# Side-chain replacements in a nanobody modelled against a Micromonospora DF family protein

The target was a DF family (seleno)protein from Micromonospora.

Target sequence: MIEILYFDGCPNHEGLDGRIRSLLAAVGLDETITHRRIESEEEALAERFLGSPTVRVNGVDVDPDAASQSAYGLMCRVYATDDGLRGTPPDEWIVNALRRAATEPSGPTPRL

The site consisted mostly of loops, chiefly target residues Leu74 to Gly87, together with a patch from Phe7 to Asn12. The binder was a nanobody, numbered sequentially along its chain.

Starting sequence: QVQLVESGGGLVQAGGSLRLSCAASGYTSDIHRMGWFRQAPGKEREGVAAMNLDSGTTLYADSVKGRFTISRDKGKNTVYLQMDSLKPEDTATYYCAAIHPYTGIDEPDHWGQGTQVTVSS

The two are predicted to dock like this:
């Protein structure tokens, strides 16, 4: 399950649904995309919202460094990438999260 | 209504260090982040470091992580960029920028005039 969390005051989520659908097609997946509007500072804190947009795959943020960040709020998000600071996650992070989710075991447990 | 003043640029040999400063003045109450951007000749401007002024949380572009450190002067709207282990590819004009909560990092609201950093091999 893919979630796009966003804040109306920040335009950066515009077009992100289309980007993610293209990435799903490229990796051969058919997943539900849920859009979730964050409307208050209280909701941002409760959702651990690091700013707009936030992309989660099975509840896990696509930014590999998200766990070290704690500045929650109604704001545009900043992503630290190898191409500099960006307002949306790079395609690579989304693809990696999608591929990891597709390979998670739902069948027999692997042997040690 | 916000003025940003950078200082500390210069010429340094590879492996060296520089410390940039940026002082913000004027109406600063709506500034949520301050950041450092750079632009090399023939390249697009890129954000390299940013600080959330409410939490103190910092973020770095992967190209500078571990070498650059953004910090601030407590009680003043001054941020610093400590640049260590400088490489020729760090040569650029460095800009300080201020970002409001409703504006993304890709188009900051206020800019300084820039300071040149040149790293010789």
């Amino acid at each position: 399950m893919i979630e796009i969390l966003y804040f109306d005051g920040c335009p950066n989520h515009e077009g992100l649904d289309g980007r993610i659908r293209s990435l799903l097609a490229a990796v051969g997946l058919d997943e539900t995309i849920t859009h979730r509007r964050i409307e208050s500072e209280e909701e941002a804190l409760a959702e651990r919202f690091l700013g707009s947009p936030t992309v989660r795959v099975n509840g896990v943020d696509v930014d590999p460094d998200a766990a070290s960040q704690s500045a929650y709020g109604l704001m545009c998000r900043v992503y630290a990438t190898d191409d500099g600071l960006r307002g949306t996650p790079p395609d690579e992070w989304i693809v990696n999260a999608l591929r990891r989710a597709a390979t998670e075991p739902s069948g027999p447990t692997p042997r040690l | 209504q916000v003025q940003l003043v950078e200082s500390g640029g210069g010429l340094v040999q590879a492996g060296g260090s520089l410390r940039l400063s940026c002082a913000a003045s004027g109406y600063t109450s709506d500034i949520h982040r301050m950041g450092w951007f750079r632009q090399a000749p023939g390249k697009e401007r890129e954000g390299v470091a940013a600080m959330n002024l409410d939490s103190g949380t910092t973020l770095y572009a992967d190209s500078v992580k571990g070498r650059f450190t953004i910090s601030r002067d407590k009680g003043k709207n001054t941020v610093y960029l400590q640049m260590d282990s400088l490489k020729p590819e760090d040569t650029a004009t460095y800009y300080c920028a201020a970002i409001h909560p409703y504006t993304g990092i890709d188009e900051p609201d206020h800019w300084g005039q820039g300071t040149q950093v040149t790293v010789s091999s």

All structures and binding effects were computational predictions, with no experimental measurement behind them. Each design was compared with the template, the best design up to that point.

## D106G

With D106G, binding was predicted to be much poorer. Asp106 in CDR3 had hydrogen-bonded to the backbone of target Gly87. Glycine left no reliable binding pose, possibly because it removed a polar side chain and loosened the loop.

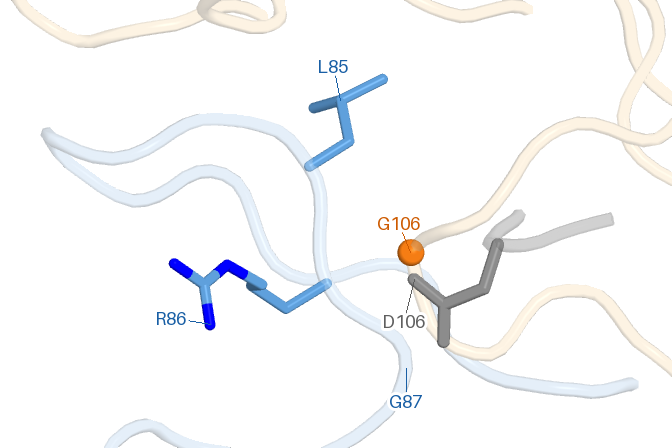
D106G near target Leu85, Arg86 and Gly87, with the old side chain gray, the new one orange and target residues blue. In every panel, a dashed line is a polar contact in that particular model; some don't hold up in repeat predictions, and the text doesn't count them.

## L59G

When L59G was introduced, predicted binding was greatly weakened. Leu59 in CDR2 had rested against target Val78, and the variant could not be docked with confidence. Removing the side chain probably left that hydrophobic surface uncovered.

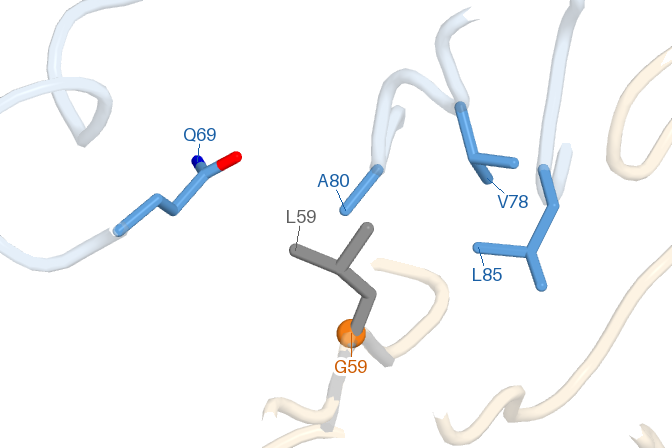
L59G laid onto the earlier pose, with target Gln69, Val78, Ala80 and Leu85.

## L59I/Y102I

The L59I/Y102I variant was a worse predicted binder than the template. Leu59 had contacted target Val78, and Tyr102 in CDR3 had lain against target Phe7 and Gly9. The new pose was uncertain, and this design could not separate the effects of the replacements.

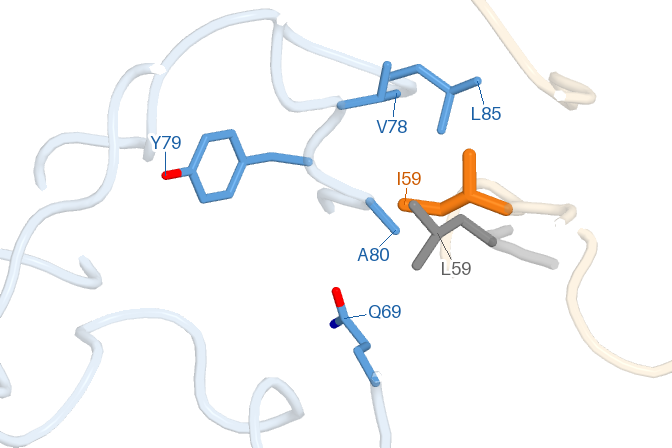
L59I with target Val78, Tyr79, Ala80 and Leu85.

## G104S

The G104S change helped predicted binding. Gly104 in CDR3 had only grazed target Asn12 and Cys76, whereas serine hydrogen-bonded to Asn12. A small hydroxyl side chain appeared well suited to reaching this amide, and the design became the template.

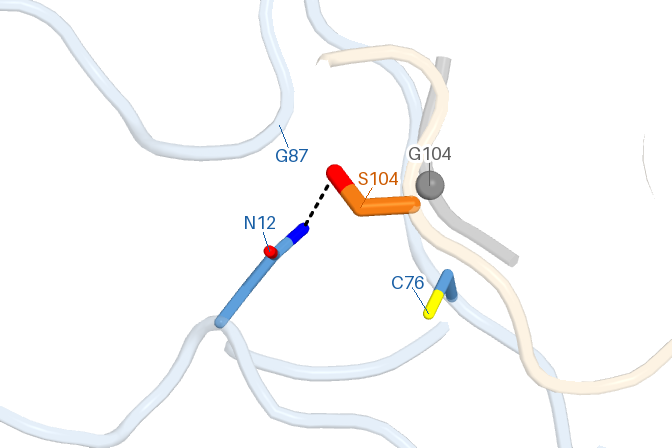
G104S with target Asn12, Cys76 and Gly87.

## Y102S

Y102S amounted to a neutral change in the prediction and was not kept. In this template Tyr102 contacted target Phe7, while serine contacted both Phe7 and Gly9. An aromatic ring was apparently dispensable here.

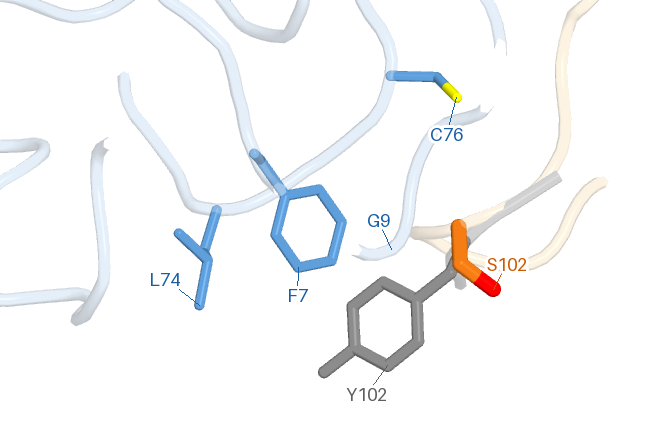
Y102S with target Phe7 and Gly9.

## Y102V

Taken alone, the Y102V variant was expected to bind far less tightly than the template. Valine still met target Phe7, as tyrosine had, so the contacts did not explain the loss. Its β-branching, a fork next to the backbone, may have constrained the loop.

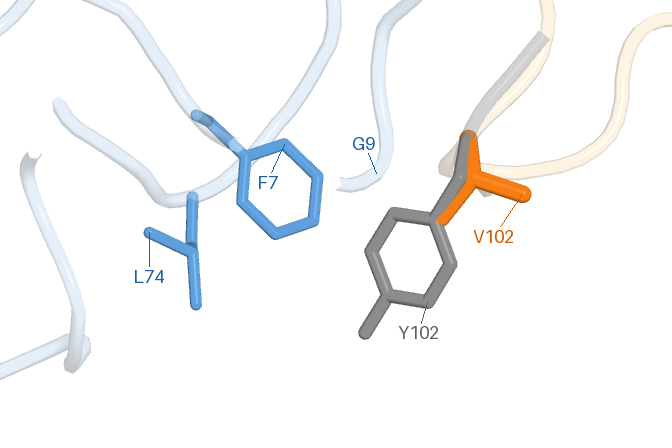
Y102V with target Phe7, Gly9 and Leu74.

## P101A/Y102W

With P101A/Y102W, binding was predicted to be better, and both replacements were carried forward. In the template, Pro101 in CDR3 had only brushed target Met75 and Cys76. Alanine settled against Met75 and formed a backbone-to-backbone hydrogen bond with Cys76, while at binder position 102 tryptophan exchanged the contact with target Phe7 for one with Gly9. Neither replacement could be credited separately.

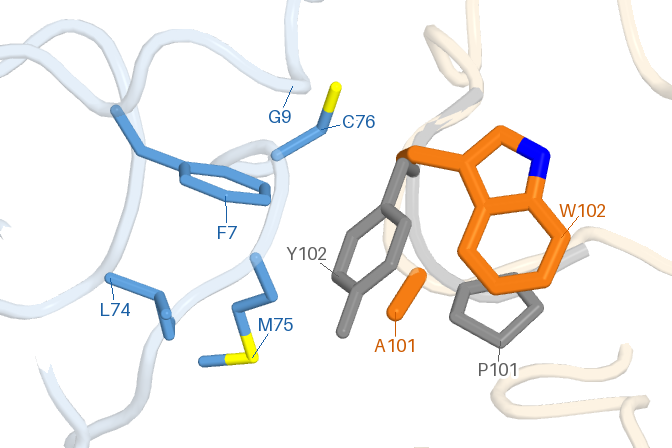
P101A/Y102W with target Phe7, Gly9, Met75 and Cys76.

## S104R

When S104R was introduced, modelled binding was severely weakened. The hydrogen bond from Ser104 to target Asn12 gave way to a complex with no dependable pose. Long, charged arginine was probably too large for a position that had accommodated glycine and serine.

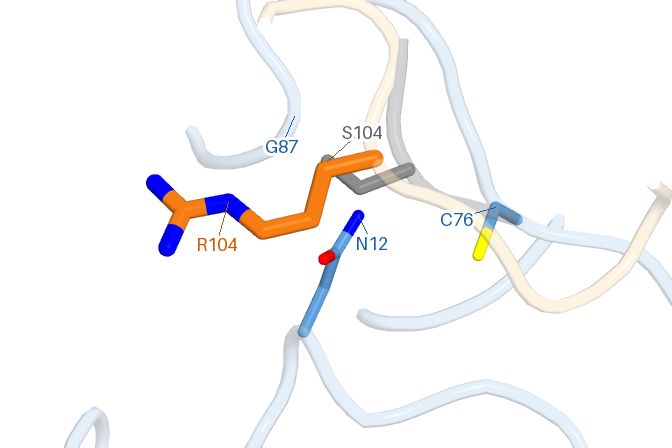
S104R with target Asn12, Cys76 and Gly87.

## T57S

The T57S variant was a better predicted binder and became the template. Thr57 in CDR2 had pressed against target Ala71, which serine scarcely reached. Losing a methyl group may have eased crowding, although the contacts did not establish a reason.

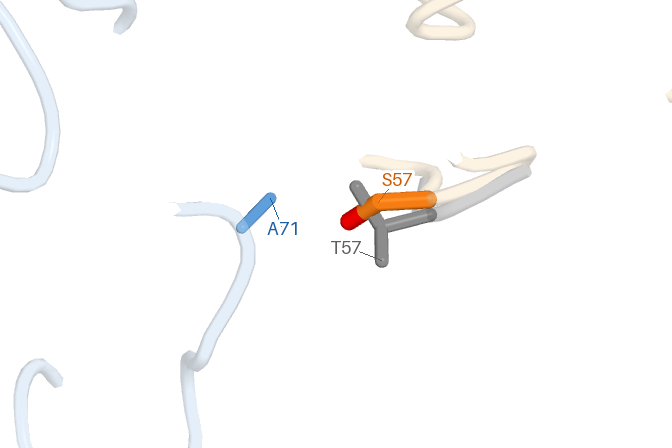
T57S with target Ala71.

## H32L

The H32L change helped computed binding and was retained. Both histidine and leucine at this CDR1 position lay against target Met75. Nonpolar leucine was plausibly a better match than a polar ring for the hydrophobic methionine.

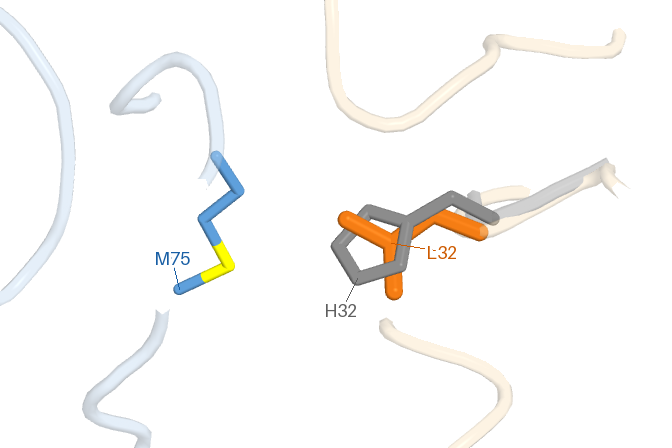
H32L with target Met75.

## T103I

T103I was neutral in the prediction, so Thr103 stayed in CDR3. Threonine and isoleucine both made only marginal contact with target Cys76, suggesting that the added hydrophobic surface had little to cover.

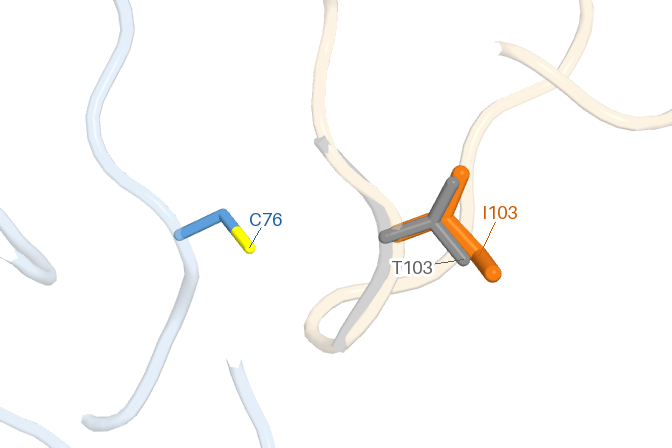
T103I with target Cys76.

## L59I

Taken alone, the L59I variant was expected to bind about as tightly as the template and was not adopted. Isoleucine kept leucine's contact with target Val78 and added Tyr79, Ala80 and Leu85, without evident benefit. This hinted that Y102I had caused the earlier L59I/Y102I loss, although the template had since changed.

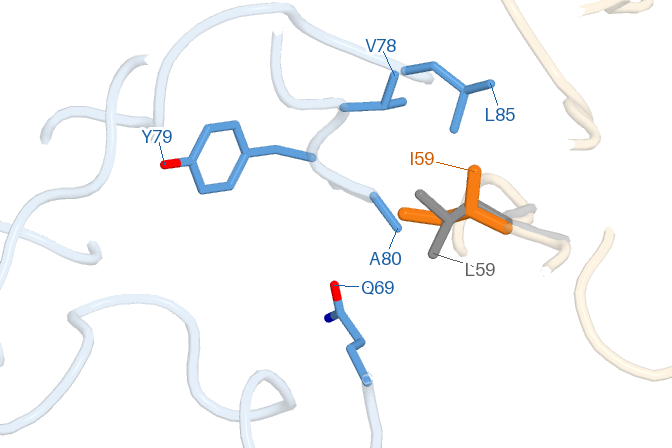
L59I with target Val78, Tyr79, Ala80 and Leu85.

## S29F

With S29F, binding was predicted to be comparable, and the template was unchanged. Neither serine nor phenylalanine at this CDR1 position touched the target consistently, so the ring apparently found no partner.

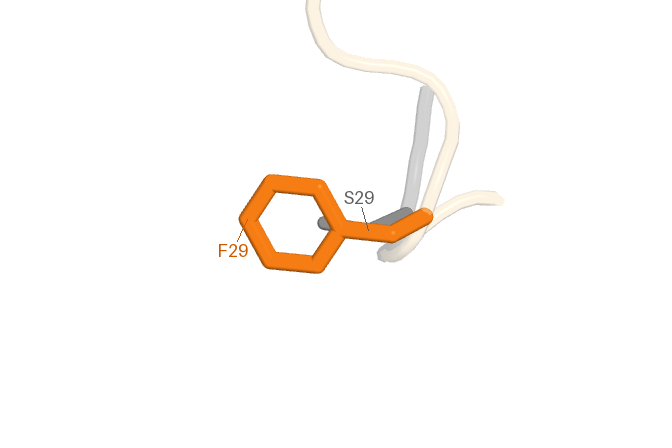
S29F, with no target residue close enough to be drawn.

## W102D

When W102D was introduced, predicted binding was essentially unchanged, and Trp102 remained. Tryptophan had contacted target Gly9, while aspartate contacted Phe7 and Gly9. The position thus seemed to tolerate very different sizes and polarities, with losses confined to designs carrying β-branched valine or isoleucine there.

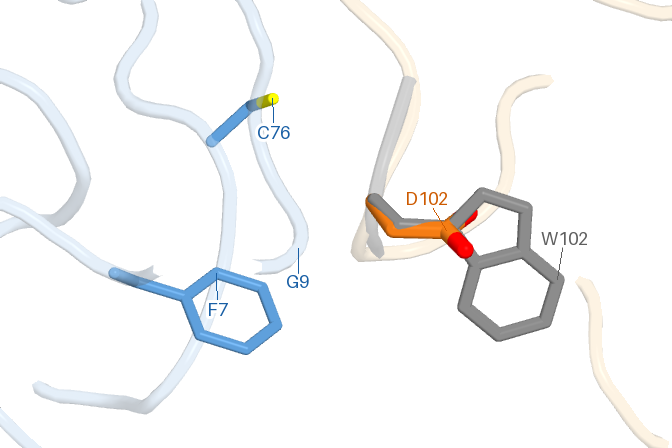
W102D with target Phe7, Gly9 and Cys76.

## R33W/L59I

The R33W/L59I variant was a worse predicted binder than the template. At CDR1 position 33, tryptophan kept arginine's contact with target Val78 but lost its hydrogen bond to the Cys76 backbone. Ile59 again extended from target Val78 to Tyr79, Ala80 and Leu85. Framework Asp62 also lost its contact with target Thr81 and its hydrogen bonds to the Thr81 and Asp82 backbone. Because L59I alone had been neutral on this template, R33W was the likely cause.

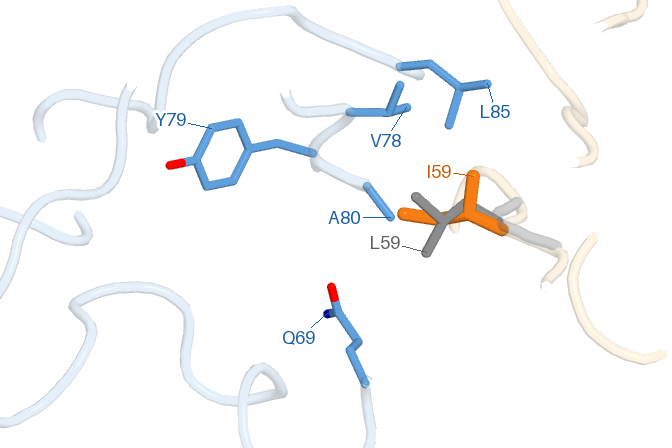
L59I with target Val78, Tyr79, Ala80 and Leu85.

## L59M

The L59M change was neutral for predicted binding and was not kept. Methionine preserved leucine's contact with target Val78 and also reached Gln69 and Ala80. Covering Val78 appeared to matter more than extending beyond it.

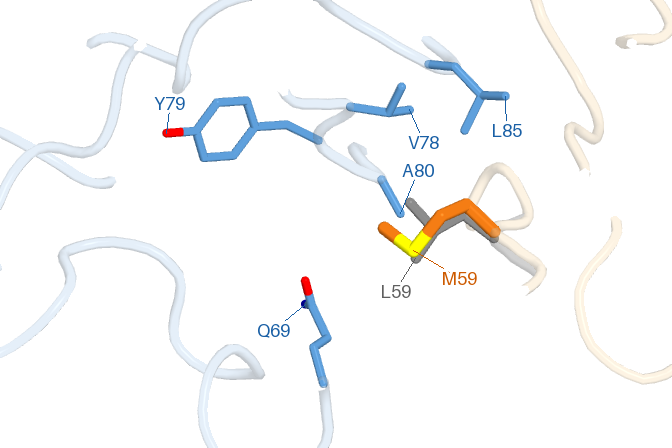
L59M with target Gln69, Val78 and Ala80.

## D106H

D106H was a large setback in the prediction. Asp106 had hydrogen-bonded to the backbone of target Gly87, and histidine yielded no trustworthy pose. Since glycine had also fared badly, the compact, hydrogen-bond-accepting carboxylate was probably what this position needed.

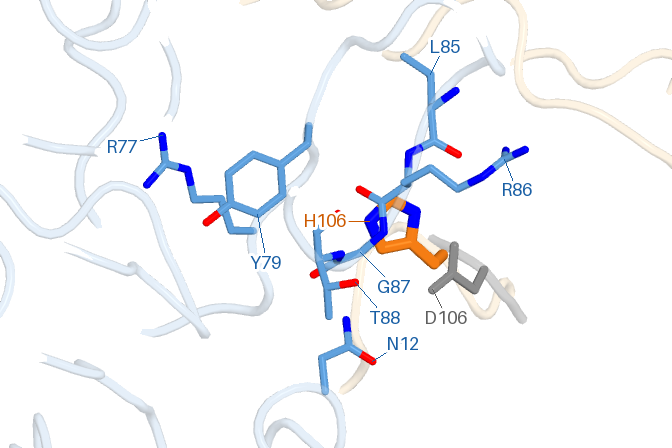
D106H laid onto the earlier pose, with target Arg77, Leu85, Arg86 and Gly87.

## S57D/L59F

The S57D/L59F variant was expected to bind about as tightly as the template, which was retained. Asp57 made fuller contact with target Ala71 than serine had, and Phe59 added Ala71 to leucine's contact with target Val78. This part of CDR2 seemed to accept larger side chains, although opposing effects could have cancelled.

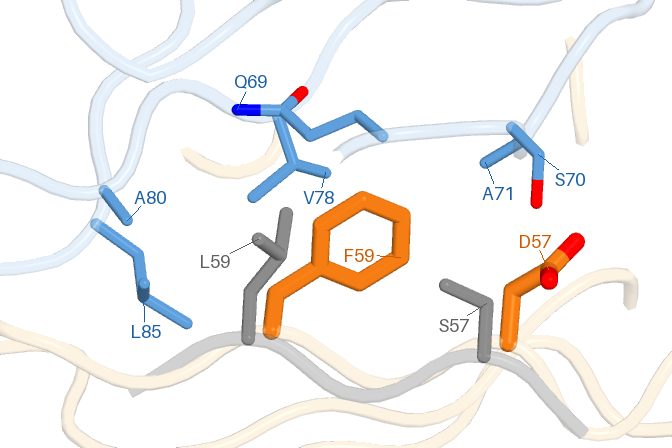
S57D/L59F with target Ala71 and Val78.

## A50Y

With A50Y, binding was predicted to be poorer, and the replacement was discarded. Ala50 in CDR2 had only skimmed target Leu85, whereas tyrosine lay against Val78. However, binder Leu32 lost target Met75, Arg33 lost Val78, and Asp62 lost its hydrogen bond to the Asp82 backbone. The bulky ring probably displaced established contacts.

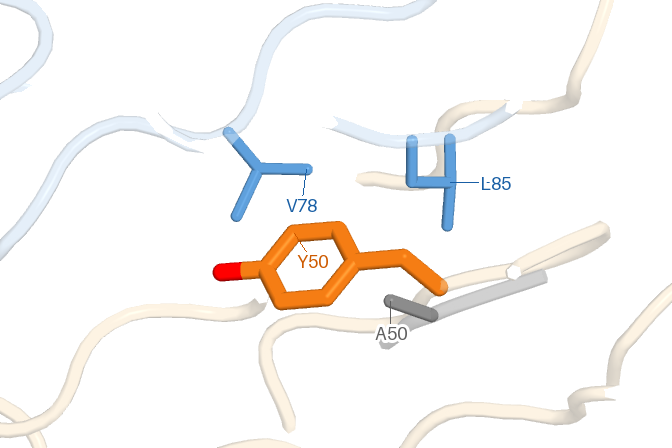
A50Y with target Val78 and Leu85.

## The final design and the target's preferences

The best design carried H32L/T57S/P101A/Y102W/G104S. It was predicted to bind far better than the starting nanobody, with a confidently modelled interface.

Final sequence: QVQLVESGGGLVQAGGSLRLSCAASGYTSDILRMGWFRQAPGKEREGVAAMNLDSGSTLYADSVKGRFTISRDKGKNTVYLQMDSLKPEDTATYYCAAIHAWTSIDEPDHWGQGTQVTVSS

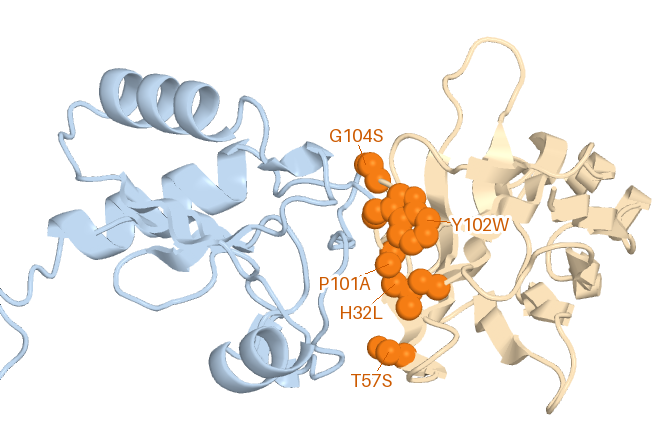
The final complex, with the target pale blue, the binder pale orange and side chains that differ from the start as orange spheres.

The predictions favored nonpolar cover for the target's hydrophobic loop residues. Binder Leu32 and Ala101 met target Met75, Leu59 met Val78, and Ile105, which was never varied, lay across Val78, Leu85 and Arg86. Position 59 appeared to need a substantial hydrophobic side chain, but gained nothing from alternatives to leucine.

They also favored well-placed hydrogen bonds: binder Asp106 to the target Gly87 backbone, Arg33 and Ala101 to the Cys76 backbone, and small, polar Ser104 to Asn12. The framework contributed as well, with Gly47 bonding to the backbone of target Leu85 and Asp62 to that of Thr81 and Asp82. Serine was preferred over threonine at binder position 57, while position 102 was broadly permissive.

The predictions argued against glycine at binder position 59, replacement of Asp106, bulky residues at 50 or 104, tryptophan at 33 and, probably, β-branching at 102. Additional contacts alone did not ensure better predicted binding, particularly when existing hydrogen bonds were lost.